Client: Which surface of the target does my nanobody cover? The target is a PaaI family thioesterase from Rhizobium sp. TH135.

Target sequence: MADLLPFELQPPILGQITLTASPTDDFHNLVGTVHGGWIMTMLDTAMALAAQTTLAAGEACMSHETSAKFVKPVRSNAGPVTITGRVISRGRSLITLDGQVQDQNGKLLAHGTSTCVVMAV

Starting nanobody: QVQLVESGGGLVQAGGSLRLSCAASGIVSRIERMGWYRQAPGKERELVAGIFSVVPLTYYADSVKGRFTISRDNAKNTVYLQMNSLKPEDTAVYYCAAEEMDDEITTYWGQGTQVTVSS

The predicted pose of the binder on its target:
């Protein structure tokens, strides 16, 4: 996925991932806006990576629920967007996350939530 | 709870190499990230490199990319920083850190090891 959807990873901290990516012409619909699938993939990636930064050795997690709301259209010619995934709560067996997509001026374009279940492996 | 012991610092000429080691002991089963920070006199402590326990991500400060490599030995609970092509600007006290997250992040620090790079 990362090879097909290039992004830059900003310095990760425990529980937070920030990506920068530019949508390409290959991911827009007939009216020139970026497909929701691209946006959802970026949100899911940021949130899943953020969850994984909070795993200790011998743990894994699986997404239980991931959802998104699209606030404003993302234009393929509007420049890079910033995608942030953040752990809201890291319980013993459950990780709750939110994420957001912002334009280069900080305007919210989309946001989402995710829940991951922690398992021993 | 977690004790960190750094080793491998010292004096080296510019262009040389050093390898830092950080051994973790105590209750280490919950450590989620380990890394190296450095602090030069009069400057803030900065993250140099980090490695996570599970997610296959490493982080490097821009000033050390391509020259420093972080690695870990899970069996020994030890993290290494291979420092190549050292510059006088790399002179600092290097601190090992280990982080774990419950509801909040807890950071454990080593005592630091001095690295001095002469011109």
């Amino acid at each position: 996925m990362a090879d097909l959807l290039p992004f830059e990873l900003q310095p990760p901290i425990l529980g937070q991932i920030t990506l920068t990516a530019s949508p390409t012409d290959d991911f827009h619909n007939l009216v020139g806006t970026v497909h929701g699938g691209w946006i959802m993939t970026m949100l899911d990636t940021a949130m899943a990576l953020a969850a994984q930064t909070t795993l200790a050795a011998g743990e894994a997690c699986m997404s239980h629920e991931t959802s998104a709301k699209f606030v404003k259209p993302v234009r393929s010619n509007a420049g890079p967007v910033t995608i942030t995934g953040r752990v809201i709560s890291r319980g013993r067996s459950l990780i709750t996350l939110d994420g957001q997509v912002q334009d280069q001026n900080g305007k919210l374009l989309a946001h989402g939530t995710s829940t991951c279940v922690v398992m021993a492996v | 709870q977690v004790q960190l012991v750094e080793s491998g610092g010292g004096l080296v000429q510019a262009g040389g190499s050093l390898r830092l080691s950080c051994a973790a002991s105590g209750i280490v089963s919950r450590i989620e990230r380990m890394g190296w920070y450095r602090q030069a006199p009069g400057k803030e402590r900065e993250l140099v490199a980090g490695i996570f326990s599970v997610v296959p991500l490493t982080y490097y400060a821009d000033s050390v990319k391509g020259r420093f490599t972080i690695s870990r030995d899970n069996a020994k609970n030890t993290v290494y920083l291979q420092m190549n092509s050292l510059k006088p600007e790399d002179t600092a006290v290097y601190y090992c850190a280990a982080e774990e997250m419950d509801d909040e992040i807890t950071t454990y620090w080593g005592q630091g090891t001095q690295v001095t790079v002469s011109s």

Consultant: It covers a largely hydrophobic patch: the target's loop from L9 to L14, the end of a helix and the adjoining loop at Q52 to A56, and strand residue V87. Numbering is sequential along each chain, with no antibody scheme. All structures and binding changes here are computed, not measured.

Client: What's the binding verdict on S29D?

Consultant: Indifferent: no real predicted change. Serine and aspartate at this CDR1 position both only graze target A56. The starting design remains the baseline.

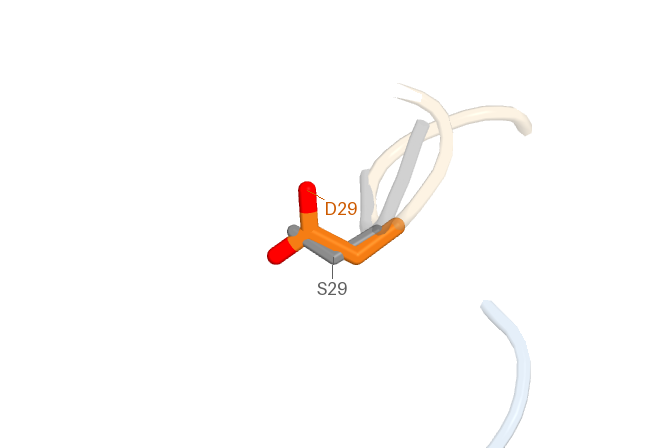
S29D, with no target residue near enough to draw; close-ups show old side chains gray, new ones orange and target residues blue. Throughout, dashed lines are the polar contacts of just the one model drawn; the text follows the consensus of the predictions, so the two can differ.

Client: Say we engineer in F52I+Y59W. Gain, loss, or no real change?

Consultant: A large predicted loss. In CDR2, F52 rests against target P12, L14 and T53, and Y59 against target P11 and P12. The new design cannot be placed reliably. Its fit to that loop may be spoiled, but neither substitution can be singled out.

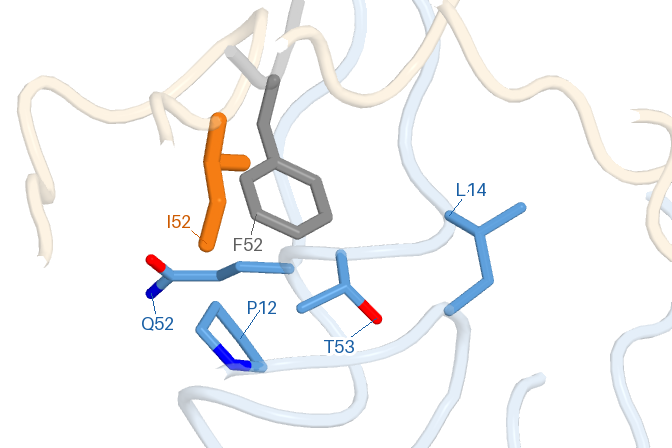
F52I with target P12, L14, Q52 and T53.

Client: Could R30A give a tighter hold?

Consultant: No, the modelled hold stays similar. CDR1's R30 forms a salt bridge with target E59 but also sits near positively charged target R90. Alanine merely brushes target A56, so the lost attraction and repulsion may cancel.

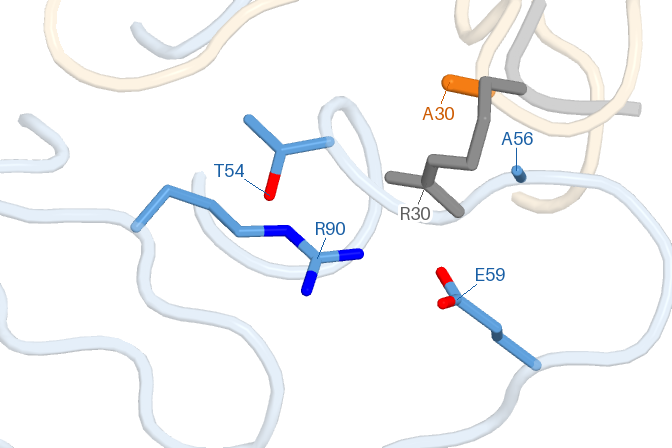
R30A with target A56, E59 and R90.

Client: Would ordering E100R give me a better binder?

Consultant: Yes, a better predicted binder, and it becomes the baseline. Either CDR3 side chain hardly reaches target L14. Elsewhere, binder E32 gains a salt bridge to target R90, while binder R30 loses its bridge to target E59. The charge reversal may therefore act indirectly.

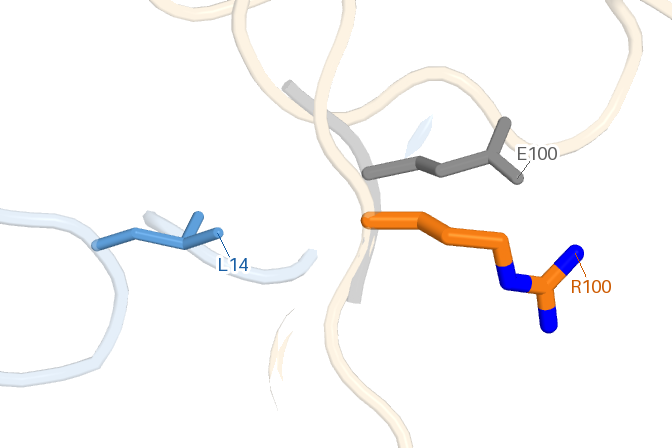
E100R with target L14.

Client: What's the verdict on F52M+S53E?

Consultant: Unfavorable: much weaker predicted binding. Binder F52 lies against target P12, I13, L14 and T53, and binder S53 against target A56. Afterwards no dependable binding arrangement emerges. Losing the aromatic ring, placing a charge beside a nonpolar surface, or both could be responsible.

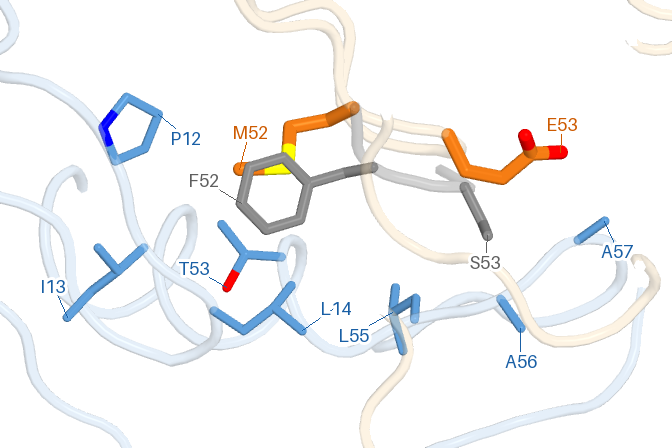
F52M+S53E with target P12, I13, L14, T53 and A56.

Client: Say we introduce E99D+D103E in CDR3. Gain, loss, or neither?

Consultant: A computed loss. Binder D99 sits more snugly against target L14, but position 103 loses its hydrogen bond to target S89, and binder E32 loses its salt bridge. Both substitutions preserve charge, which suggests that side-chain length matters at one site or both.

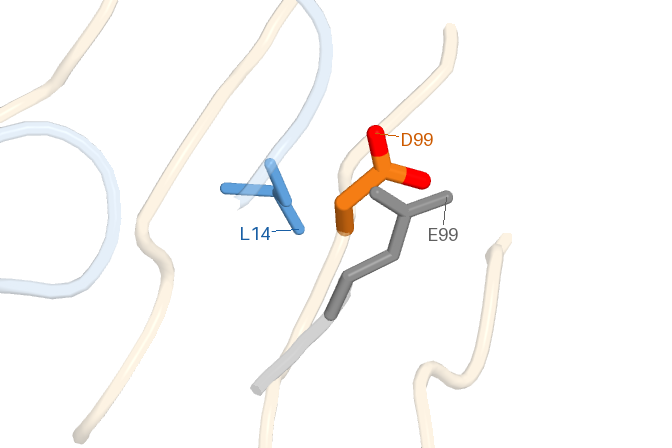
E99D with target L14.

Client: Could R33P tighten the hold?

Consultant: No, the predicted hold is far looser, with no trustworthy placement. Binder R33 only skims target P12, I13 and L14, so lost contacts explain little. Proline restricts the backbone and removes its amide hydrogen, possibly distorting the end of CDR1.

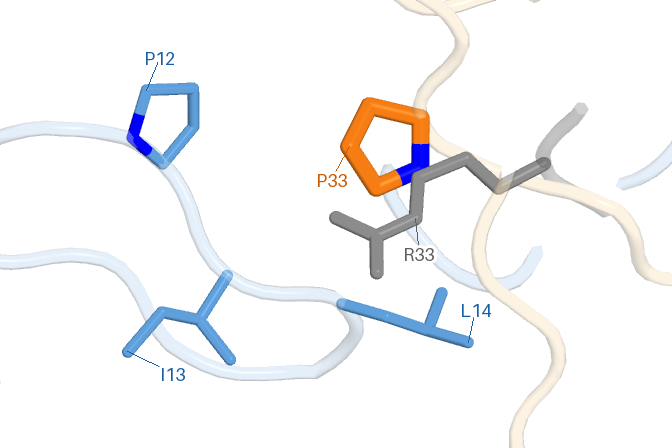
R33P with target P12, I13 and L14.

Client: Would T58E be a better binder to order?

Consultant: No, an equivalent one is expected. This CDR2 threonine scarcely meets target P12, and glutamate finds no lasting partner. The bridge from binder E32 to target R90 also disappears, at no evident cost.

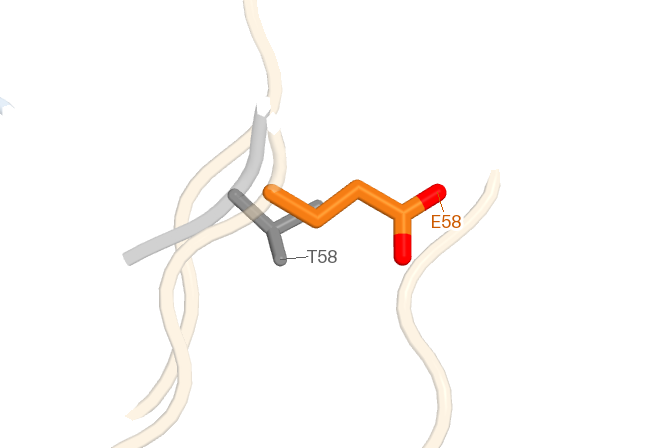
T58E, with no target residue close enough to draw.

Client: What's the verdict on S29G+D103L?

Consultant: Unfavorable: weaker modelled binding. Position 29 still grazes target A56, while leucine cannot keep the hydrogen bond to target S89. Binder M101 also loses target V87, and binder E32 its salt bridge. Glycine's flexibility or leucine's nonpolar bulk could be at fault.

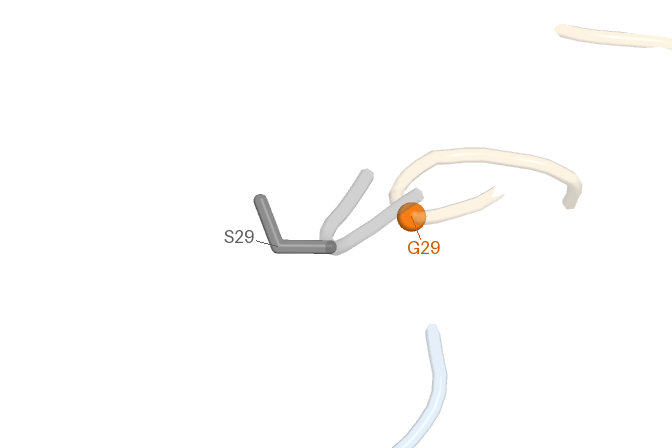
S29G, with no target residue within drawing range.

Client: Say we build R33A+S53Q. Gain, loss, or no real change?

Consultant: A predicted loss. Binder A33 keeps only a light touch on target L14, and binder Q53 reaches target A57 as well as A56. Binder Y59 gains contacts, while binder E32 trades target L55, A56 and R90 for L14. The rearranged fit seems poorer, though the cause isn't isolated.

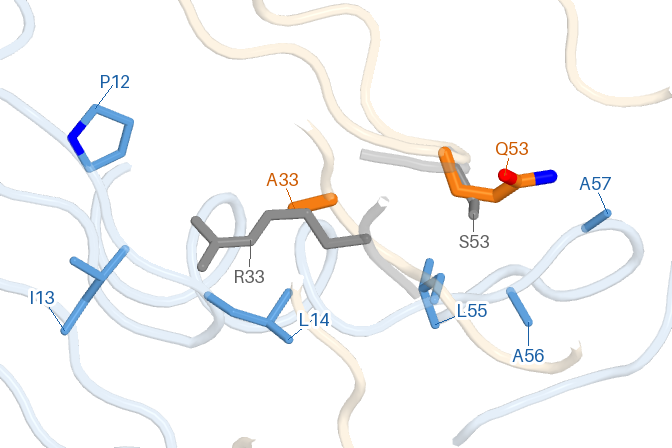
R33A+S53Q with target P12, I13, L14, A56 and A57.

Client: Could V28T give a tighter hold?

Consultant: Yes, a tighter predicted hold, so it joins E100R in the baseline. Threonine is similar in shape to valine but more polar. Neither makes a steady target contact from this CDR1 position, so the contacts don't explain the gain.

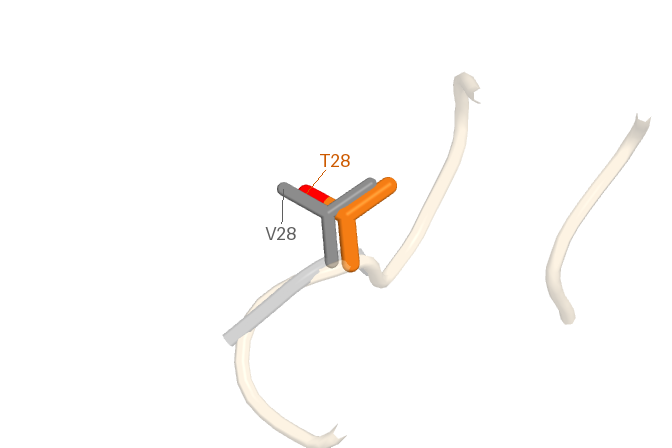
V28T, with no target residue near enough to show.

Client: Would ordering R33W improve on that?

Consultant: No, the predicted binder is equivalent. In this baseline R33 leans on target L14, which tryptophan only brushes. New contacts from binder R30 to target R90 and binder N74 to target A57 may compensate.

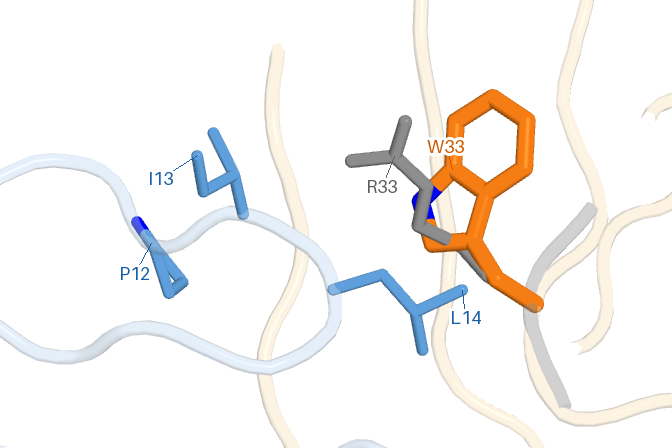
R33W with target P12, I13 and L14.

Client: What's the verdict on D103Y?

Consultant: Unfavorable: weaker computed binding. The aspartate touches target S89 only lightly in this baseline, whereas tyrosine presses against it. Despite the closer contact, a bulky ring appears ill suited beside this strand.

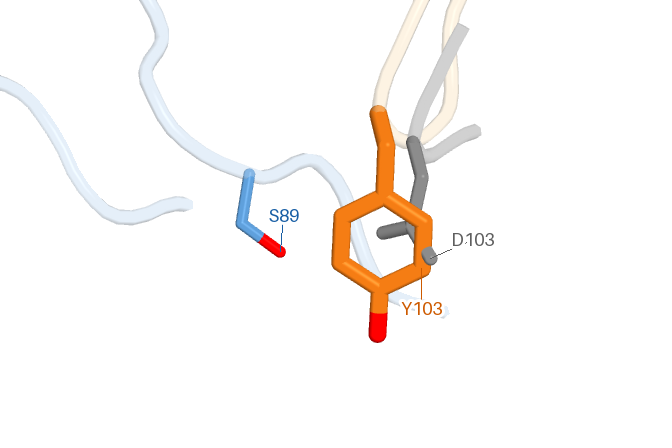
D103Y with target S89.

Client: Say we engineer in S29D+E32A. Gain, loss, or neither?

Consultant: A predicted gain, and both enter the baseline. Position 29 still skims target A56. Binder A32 keeps target T54 but gives up L55, A56 and the R90 salt bridge, while binder D103 regains its hydrogen bond to target S89. S29D alone is neutral in the starting design, which points toward E32A, though that background differs. Alanine may spare the cost of partly burying a charge.

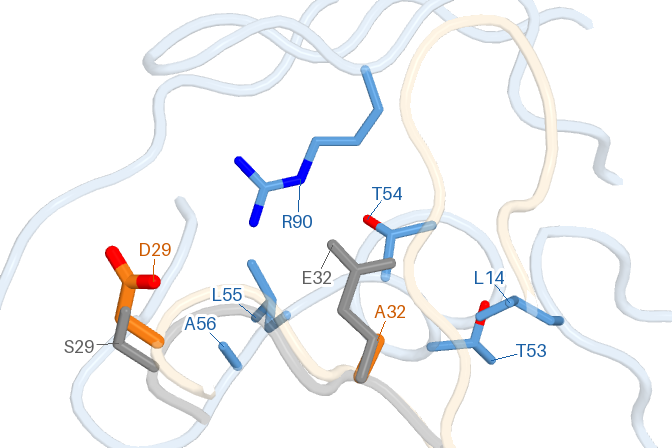
S29D+E32A with target T54, L55, A56 and R90.

Client: Could I31V tighten the hold?

Consultant: No, the expected hold stays similar. Both CDR1 side chains make only glancing contact with target L55, A56 and A57, so the missing carbon seems unimportant.

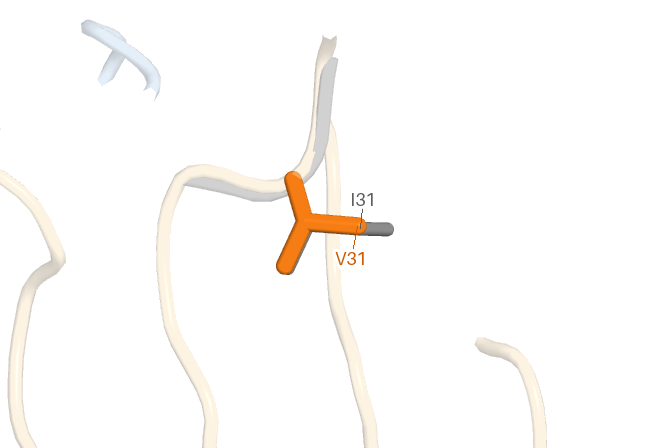
I31V, with no target residue close enough to draw.

Client: Would ordering V55Q give me a better binder?

Consultant: No, a worse one is predicted. This CDR2 valine nestles against Q52 and T53 on the target's helix. Glutamine hydrogen bonds to target Q52 and the backbone of target L49, but loses the packing on T53. Those bonds may not repay the cost of stripping water from an amide.

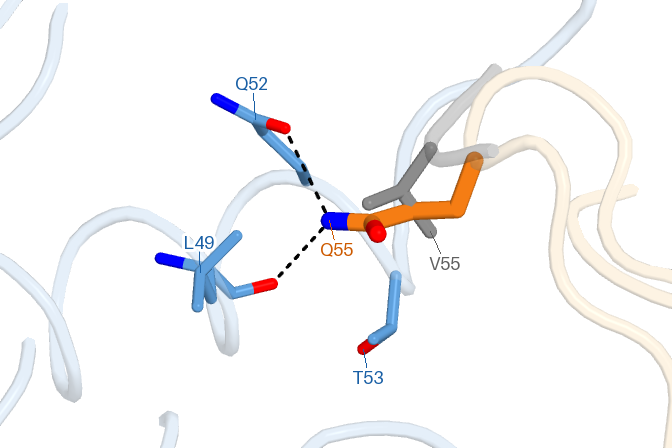
V55Q with target L49, Q52 and T53.

Client: What's the verdict on R33H?

Consultant: Indifferent: no real modelled change. Arginine's faint contacts with target P12, I13 and L14 vanish with histidine, suggesting that they contribute little.

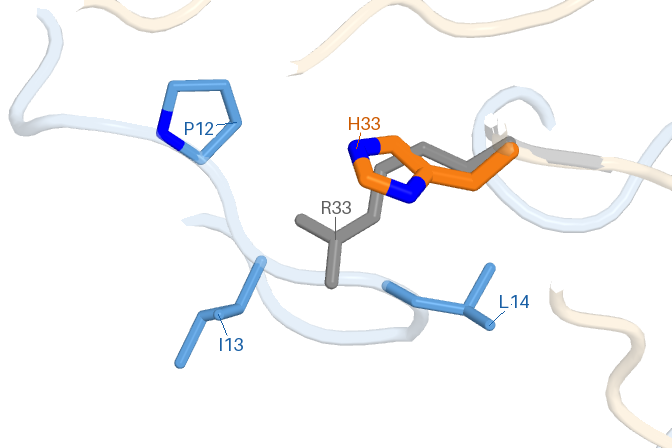
R33H with target P12, I13 and L14.

Client: Say we add A32V+D103R. Gain, loss, or no real change?

Consultant: A predicted loss. Valine adds target L14, L55 and A56 to the T54 contact. Arginine loses the hydrogen bond to target S89 and lands near target R92, while binder F52, L57 and M101 shed some packing. Charge repulsion or crowding at position 32 could each contribute.

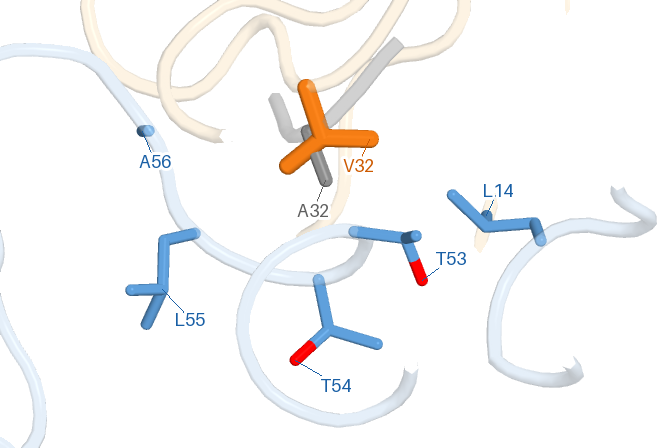
A32V with target L14, T54, L55 and A56.

Client: Could D103A give a tighter hold?

Consultant: No, the computed hold stays similar, and the baseline keeps D103. Alanine drops the hydrogen bond to target S89 and just brushes target I88, so that bond looks dispensable.

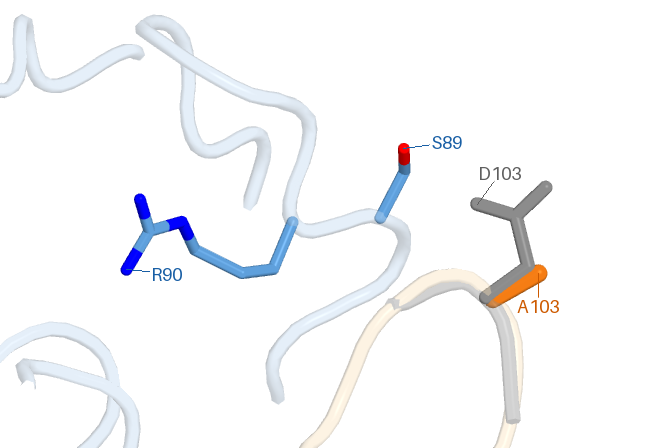
D103A with target S89 and R90.

Client: Which design comes out best overall?

Consultant: V28T+S29D+E32A+E100R. Its predicted binding is far better than the starting nanobody's, and its interface is modelled with confidence.

Final sequence: QVQLVESGGGLVQAGGSLRLSCAASGITDRIARMGWYRQAPGKERELVAGIFSVVPLTYYADSVKGRFTISRDNAKNTVYLQMNSLKPEDTAVYYCAAERMDDEITTYWGQGTQVTVSS

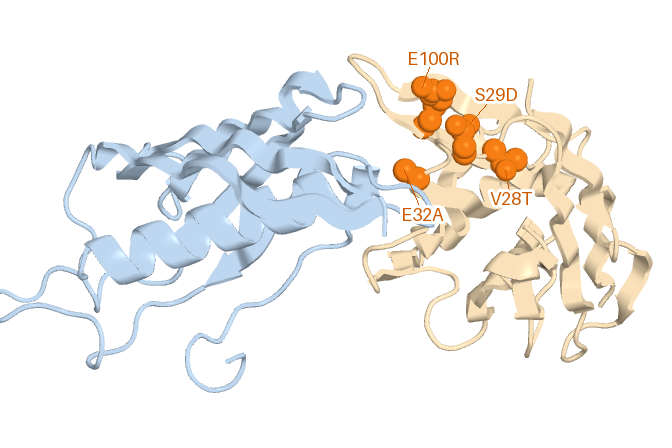
The final complex, with the target pale blue, the binder pale orange and side chains that differ from the start as orange spheres.

Client: So what does this target want from a binder?

Consultant: The predictions favor well-fitted, mostly nonpolar packing. In CDR2, aromatic F52 spans target P12, I13, L14 and T53, with L57 and Y59 along the same target loop. Compact binder residues S53, V54 and V55 cover target Q52, T53, L55 and A56. From CDR3, hydrophobic M101 and I105 meet target L14, and D102 makes a backbone hydrogen bond with target R90. Several of these positions are never varied, and F52, S53 and Y59 change only in pairs, so their individual importance is inferred.

On the binder, the predictions also favor threonine at 28, arginine at 100 and probably a small, uncharged residue at 32. Position 103 accepts aspartate or alanine, whereas every design with a larger residue there fares worse, although only tyrosine is tested alone. Position 33 tolerates tryptophan or histidine.

They argue against proline at 33, glutamine at 55 and the paired substitutions that remove F52. Added hydrogen bonds or closer contacts do not by themselves improve predicted binding, and the best design manages without either of the earlier salt bridges.